# Fitting a minibinder to a GrpB family protein

How does a small helical protein grip a surface made of both helices and strands? On this GrpB family protein from Chloroflexota, the site mixes greasy side chains with polar groups and an exposed strand edge. A binder has to cover the former without leaving the latter short of hydrogen-bond partners. Nothing here was measured: both the structures and the outcomes are computer predictions.

Target: MAPACHAYDPQSPAVATILISLIHAQDPRLVVHHVGSTSGPACAGKGVIDLLVAYPAGLLSTARELLQALGFRASASRNPFPEDRPMRVGSLQHAGRRYLIHAHVVSAKSPEVKEVLWFRAYLEMDAVVRAQYVAEKRRLLLEGVADSTDYAVRKGGFIQAVLQTRTVNPTPPPARPG

Starting binder, 66 residues: SDEELRGLSEDELRERFIEALREYGPAGERVLRRPRLFEILFKAFVDAVRKGKPVKELLEVQVSLN

Predicted starting complex, target first:
């Protein structure tokens, strides 16, 4: 029996909202988005919250220092992120559950910001692509992909294929409520 | 009591925030011993009070960071 990949943790948006509020209250020039697999139904993304912290010019150190003060630390990855696009790892307990948080610190001018937000919006608008994304993640879990790097590479191929259709069918992302 | 907090000065809110942190035991004391973390979390606490947002859930998340 396949695992229930649509088992969504409704606390993930609440945790993300609180973290976004903490960062925004400290420096509203930092724009933070809840992105990644916890923004939609996914078994493989359960319990991991991805935040995109977009910094304007000159505020990389500000964003890094704020995350450090909140307890985020660099990952011990063999494939480190570029110095101007770091990723930091944090965790917290909420409602009896431990949440792992990946905070991606990205220049506001980087194409990555628009690409990630467009992908999120596209998944919200297109039920067929959303179902394909969920099915791809479920397939990887059933194949026993345990290596997080291998999982990320194969998932990234699907994301890039969807982004290529944006070039052919450019639909502006809708404004995300609240 | 969230309405009560809205009428307090920043100095009064600081005392209330310290008092609330102490109620969380070691997790709250960790925040109290880290001045930069304290000021970040206090600023977010004041912001939540002024906007009428629920503060209890915020405090629970704040002491659980790390």
């Amino acid at each position: 029996m396949a695992p229930a990949c649509h088992a969504y943790d409704p606390q993930s948006p609440a945790v993300a909202t609180i973290l976004i509020s903490l960062i925004h209250a400290q420096d509203p020039r930092l724009v933070v988005h809840h992105v990644g697999s916890t923004s939609g139904p996914a078994c493989a993304g359960k319990g991991v919250i991805d935040l995109l912290v977009a910094y304007p010019a000159g505020l990389l150190s500000t964003a890094r220092e704020l995350l450090q003060a909140l307890g985020f630390r660099a990952s011990a990855s063999r494939n480190p992120f570029p110095e101007d696009r770091p990723m930091r790892v944090g965790s917290l307990q909420h409602a009896g559950r431990r949440y792992l948080i990946h905070a991606h610190v990205v220049s506001a001018k980087s194409p990555e910001v628009k690409e990630v937000l467009w992908f999120r919006a596209y998944l919200e608008m297109d039920a067929v692509v959303r179902a394909q994304y969920v099915a791809e993640k479920r397939r990887l879990l059933l194949e026993g992909v345990a290596d997080s790097t291998d999982y990320a590479v194969r998932k990234g191929g699907f994301i890039q294929a969807v982004l290529q259709t944006r070039t052919v069918n450019p639909t502006p992302p809708p404004a995300r409520p609240g | 009591s969230d309405e009560e907090l809205r009428g307090l000065s920043e100095d009064e809110l600081r005392e209330r925030f310290i008092e609330a942190l102490r109620e969380y035991g070691p997790a709250g004391e960790r925040v109290l011993r880290r001045p930069r973390l304290f000021e970040i979390l206090f600023k977010a606490f004041v912001d939540a009070v002024r906007k009428g947002k629920p503060v209890k859930e915020l405090l629970e998340v704040q002491v659980s960071l790390n």

The binder initially met the target with its fourth and fifth helices and its C-terminal tail. Each variant was compared with the baseline, the best design up to that point.

## N66Y

The binder's terminal residue, N66, formed a backbone-to-backbone hydrogen bond with target S91. With tyrosine there, the design ranked lower. The variant could not be placed reliably, so it is only a guess that the ring was awkward beside the strand.

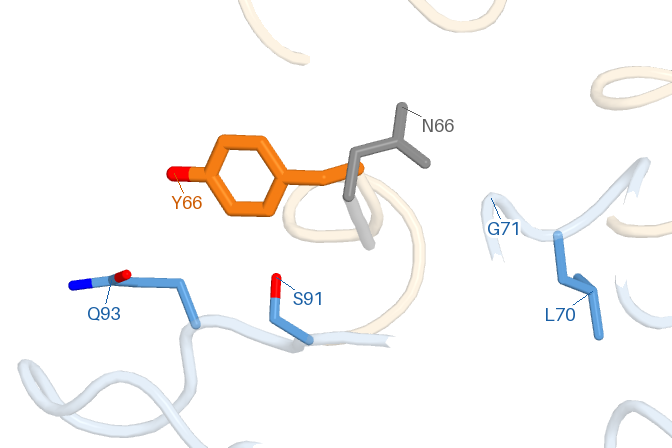
N66Y near target L70, G71, S91 and Q93, with the old side chain in gray, the new one in orange and target residues in blue. Here and below, any dashes link polar atoms that lie close in one sampled model; the description keeps to bonds found in a majority of the models.

## N66S

Serine was tried at the same S91-bonded position. The ranking hardly moved, and the baseline stayed. A backbone bond needs no particular side chain, which may explain the tolerance, although this variant's placement was also uncertain.

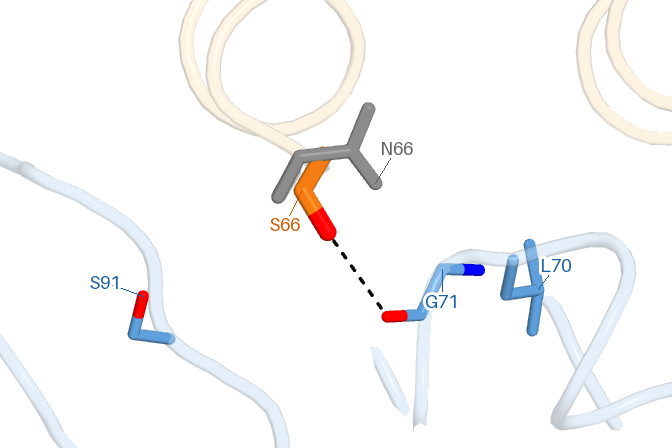
N66S near target L70, G71 and S91.

## V61I

In the binder's fifth helix, V61 rested against target I18 and H94. Changing it to isoleucine made the modelled interaction much stronger, and this became the baseline.

I61 kept those neighbors and also reached target V15 and L92, while binder L65 picked up F72 and binder R36 lost its packing against E65. The extra carbon probably filled hydrophobic space between the target's helix and strand.

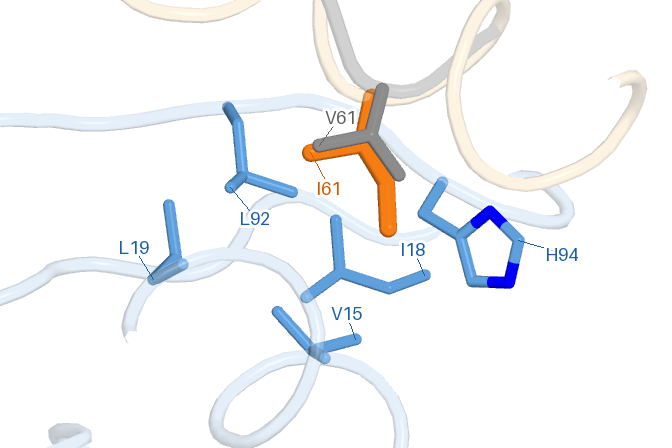
V61I among target V15, I18, L19, L92 and H94.

## I61N

Next, asparagine replaced the isoleucine lying against target V15, I18, L92 and H94. This was predicted to destabilize the complex severely. No dependable binding geometry emerged, but an amide would plausibly lack hydrogen-bond partners in such greasy surroundings.

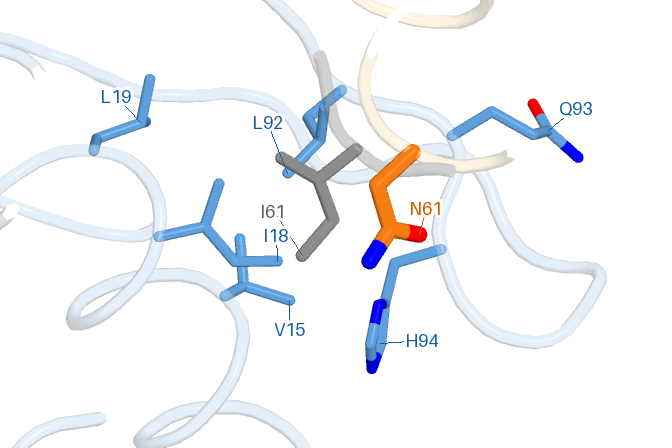
I61N among target V15, I18, L19, L92 and H94.

## L37I

L37, in the binder's fourth helix, leaned on target L70. Its isomer isoleucine ranked far lower, with no trustworthy placement. Hydrophobicity alone apparently was not enough; branching next to the backbone may have spoiled the reach to L70 or the helix's own packing.

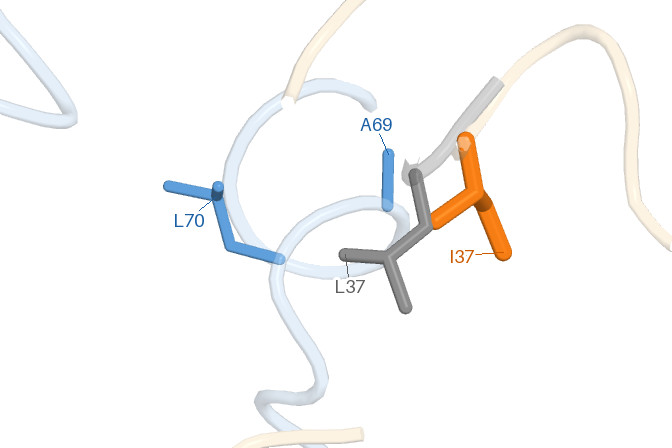
L37I beside target A69 and L70.

## L65F

The binder's tail residue L65 nestled among target L19, L70, F72 and L92. Phenylalanine in its place underperformed badly in silico.

The ring reached L22 but lost F72. Binder I61 also let go of V15, and the N66 bond to S91 disappeared, suggesting that the bulk displaced nearby residues.

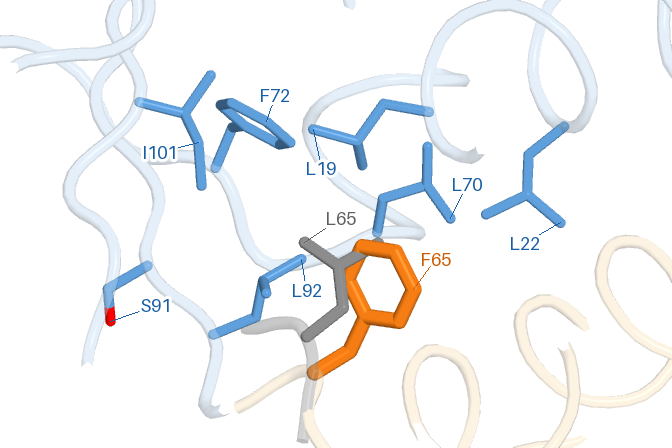
L65F among target L19, L22, L70, F72, S91 and L92.

## K53N

K53, in a binder loop, only grazed target S21. Asparagine there was predicted to be very damaging and left the binding mode unresolved. So faint a contact does not explain the result.

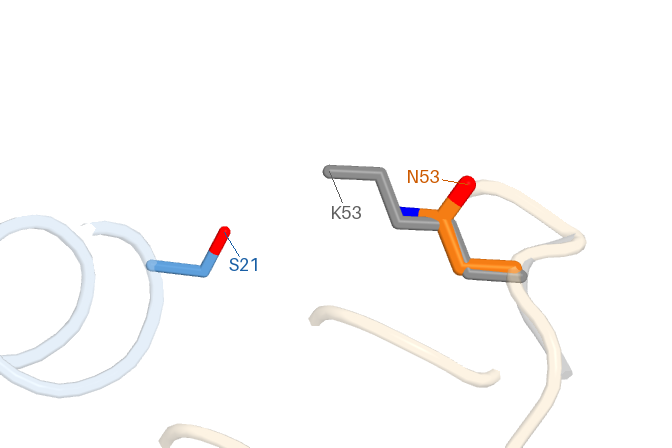
K53N near target S21, with the variant laid onto the earlier design's pose.

## L65E

Glutamate replaced the leucine surrounded by target L19, L70, F72 and L92. The modelled interaction became far weaker.

E65 found no stable contact, and the binder shifted. Its Q62 met target Q93, but I61 lost V15 and H94, and S64 lost its hydrogen bond to the Q93 backbone. Burying a charge in this pocket was probably too costly.

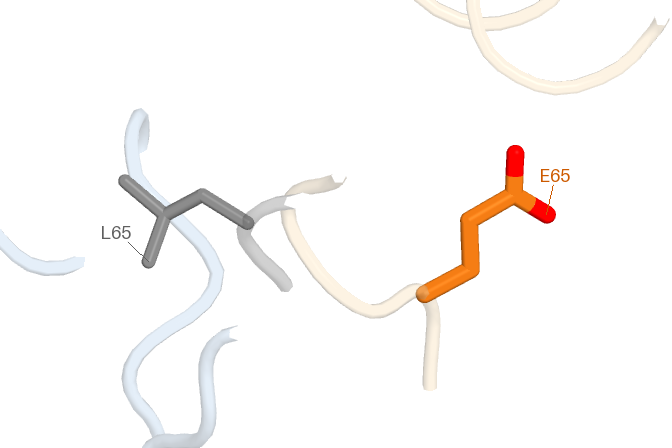
L65E, with the old binder laid onto the new pose and no target residue close enough to draw.

## R34W

Binder loop residue R34 just brushed target A69. The tryptophan variant ranked far below the baseline and could not be positioned with confidence. The original contact offers little explanation.

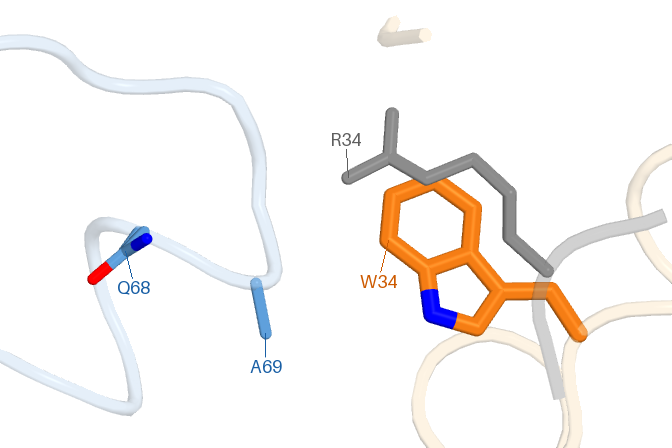
R34W near target Q68 and A69.

## Q62M

Q62, in the binder's fifth helix, lay against target L22. Methionine was predicted to be advantageous and joined I61 in the baseline.

M62 held no consistent target contact, so the contacts do not account for the gain. Removing a polar amide from beside a leucine may have helped.

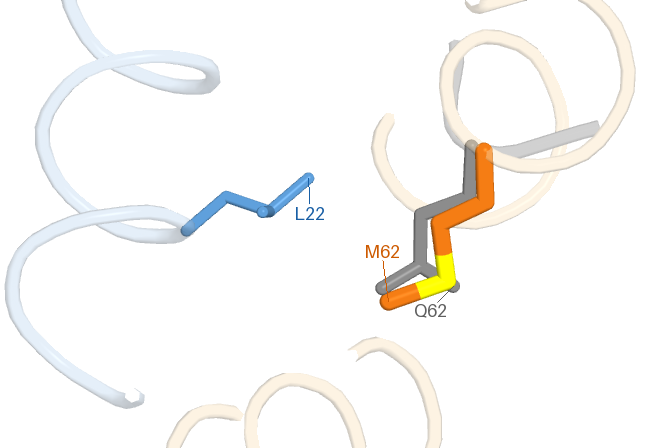
Q62M near target L22.

## R36Q

In the binder's fourth helix, R36 by now only skimmed target Q26 and A69. Glutamine was predicted to be tolerated, leaving the baseline unchanged. Q36 settled against A69 while binder L41 lost target L22, and the positive charge appeared dispensable.

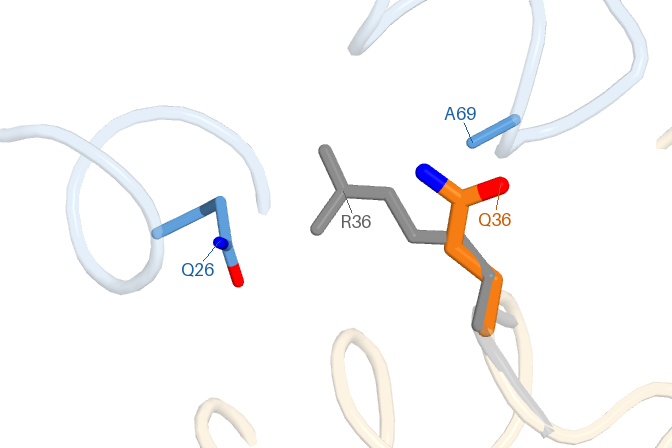
R36Q near target Q26 and A69.

## L65F with M62 present

Phenylalanine was tried in the updated baseline, where L65 still touched target L19, L70, F72 and L92. Again the design ranked far lower.

F65 kept those partners and added G71 and G90, while binder I40 gained L70 and M62 gained L22. However, binder I61 and S64 both lost L92. The ring seemed to make its contacts at their expense.

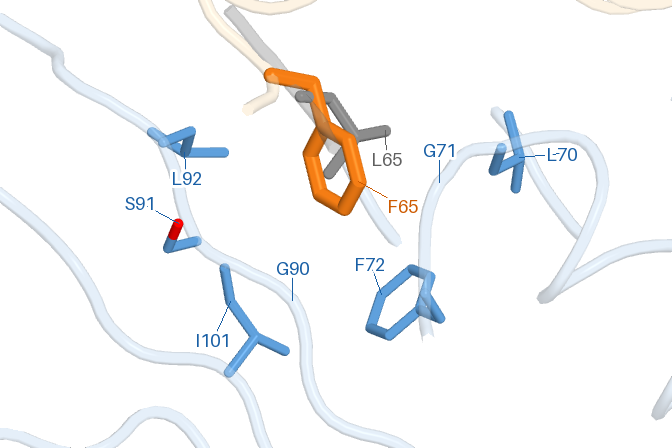
L65F among target L70, G71, F72, G90 and L92.

## L65W

Tryptophan then took leucine's place in the same hydrophobic pocket. It was predicted to destabilize the complex greatly.

W65 retained leucine's partners and hydrogen-bonded to the target's L70 backbone. Among other rearrangements, binder I61 lost L92 and E57 lost H94. The new bond apparently could not pay for accommodating so large a ring.

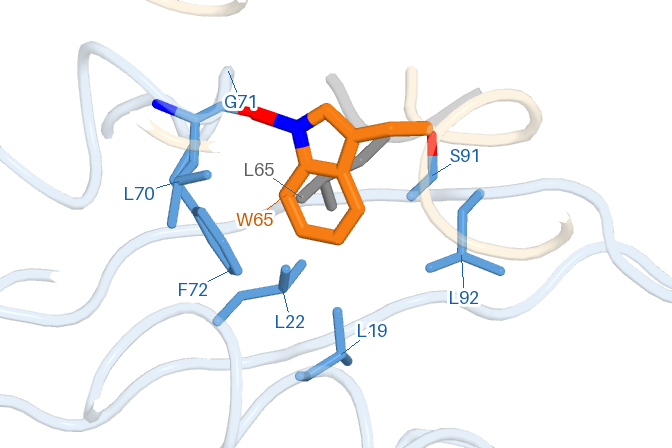
L65W among target L19, L22, L70, F72 and L92.

## R36K

Lysine replaced the arginine that lightly touched target Q26 and A69. The variant performed on a par with the baseline in silico and was not kept. K36 rested on A69, and binder K53 gained a hydrogen bond to target S21, with no net benefit.

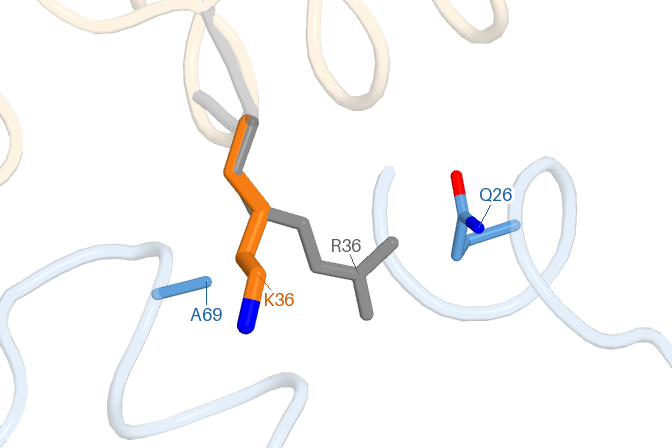
R36K near target Q26 and A69.

## L65A

Alanine trimmed away most of the side chain that met target L19, L70, F72 and L92. The modelled interaction weakened sharply, and no reliable arrangement was found. A methyl group presumably left the pocket largely empty.

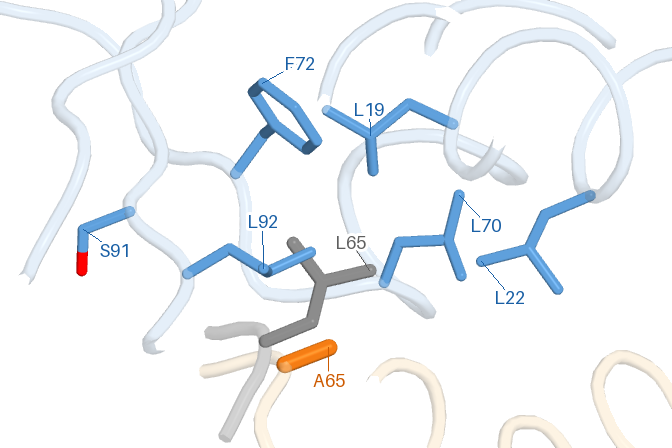
L65A among target L19, L22, L70, F72 and L92.

## L65M

Methionine offered that pocket a side chain of about leucine's size, but unbranched. It ranked lower, though the drop was milder than for the other changes here. M65 touched target L19, L22, L70 and L92 but missed F72, suggesting suitable chemistry in a less suitable shape.

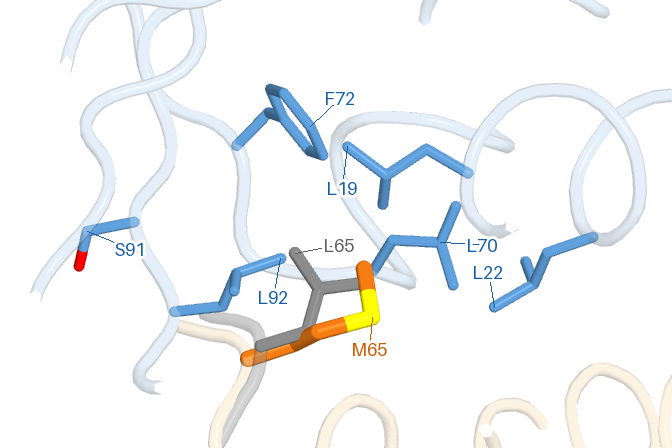
L65M among target L19, L22, L70, F72 and L92.

## L37D

Aspartate replaced the binder leucine resting on target L70. The change was predicted to be highly damaging, and the binder's position became uncertain. A short, charged side chain is probably a poor cover for a leucine.

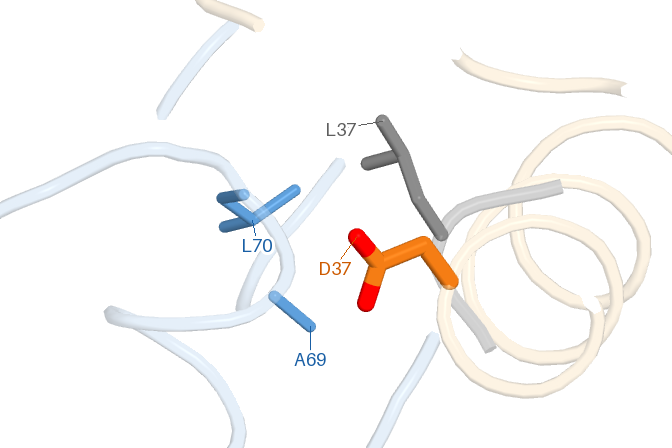
L37D beside target A69 and L70.

## L37A

Alanine was tested at the same position opposite target L70. It underperformed by a wide margin in silico.

A37 merely grazed A69. Along its helix, binder L41 and A44 lost target L22 and K43 lost Q26, and new contacts from binder L58, L65 and N66 did not compensate. L37 may therefore help seat the whole helix.

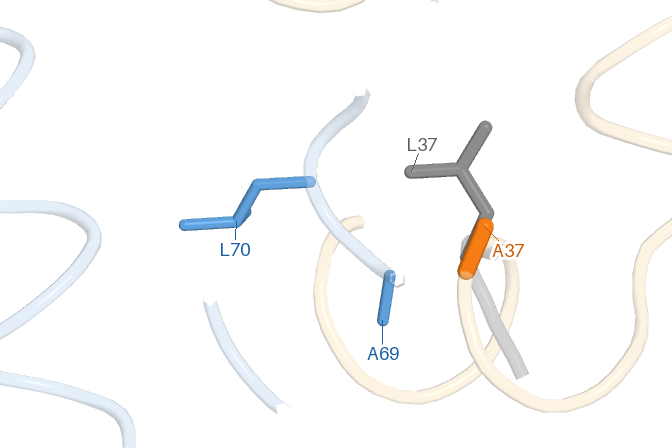
L37A beside target A69 and L70.

## What this target wants

The best design carried V61I and Q62M. It ranked far above the start, and its interface was predicted with confidence.

Final binder: SDEELRGLSEDELRERFIEALREYGPAGERVLRRPRLFEILFKAFVDAVRKGKPVKELLEIMVSLN

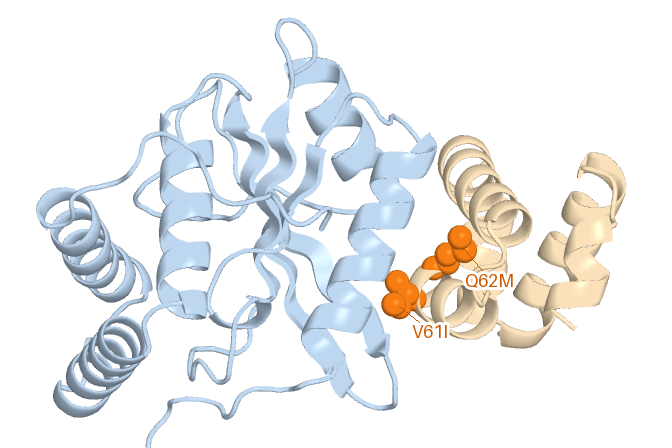
The final complex, with the target in pale blue, the binder in pale orange and side chains that differ from the start as orange spheres.

The predictions favor closely fitted aliphatic side chains at three binder positions: isoleucine at 61 against target V15, I18, L92 and H94; leucine at 65 among L19, L70, F72 and L92; and leucine at 37 against L70. Methionine was preferred to glutamine at 62, for unclear reasons.

Around this core, binder I40, L41, K43, A44 and D47 covered target L22, A25, Q26 and L66. Hydrogen bonds joined binder E60 to H94 and the A95 backbone, S64 to the Q93 backbone, and N66 to the S91 backbone. Of these supporting positions, only 66 was varied, and it tolerated serine better than tyrosine. Position 36 accepted arginine, glutamine or lysine.

The predictions argue against polar or charged residues in the core, alanine at 37 or 65, isoleucine at 37, and aromatic rings or methionine at 65. They also favor keeping R34 and K53, despite their light contacts. In these models, a new contact was worth little if making it disturbed the neighboring ones.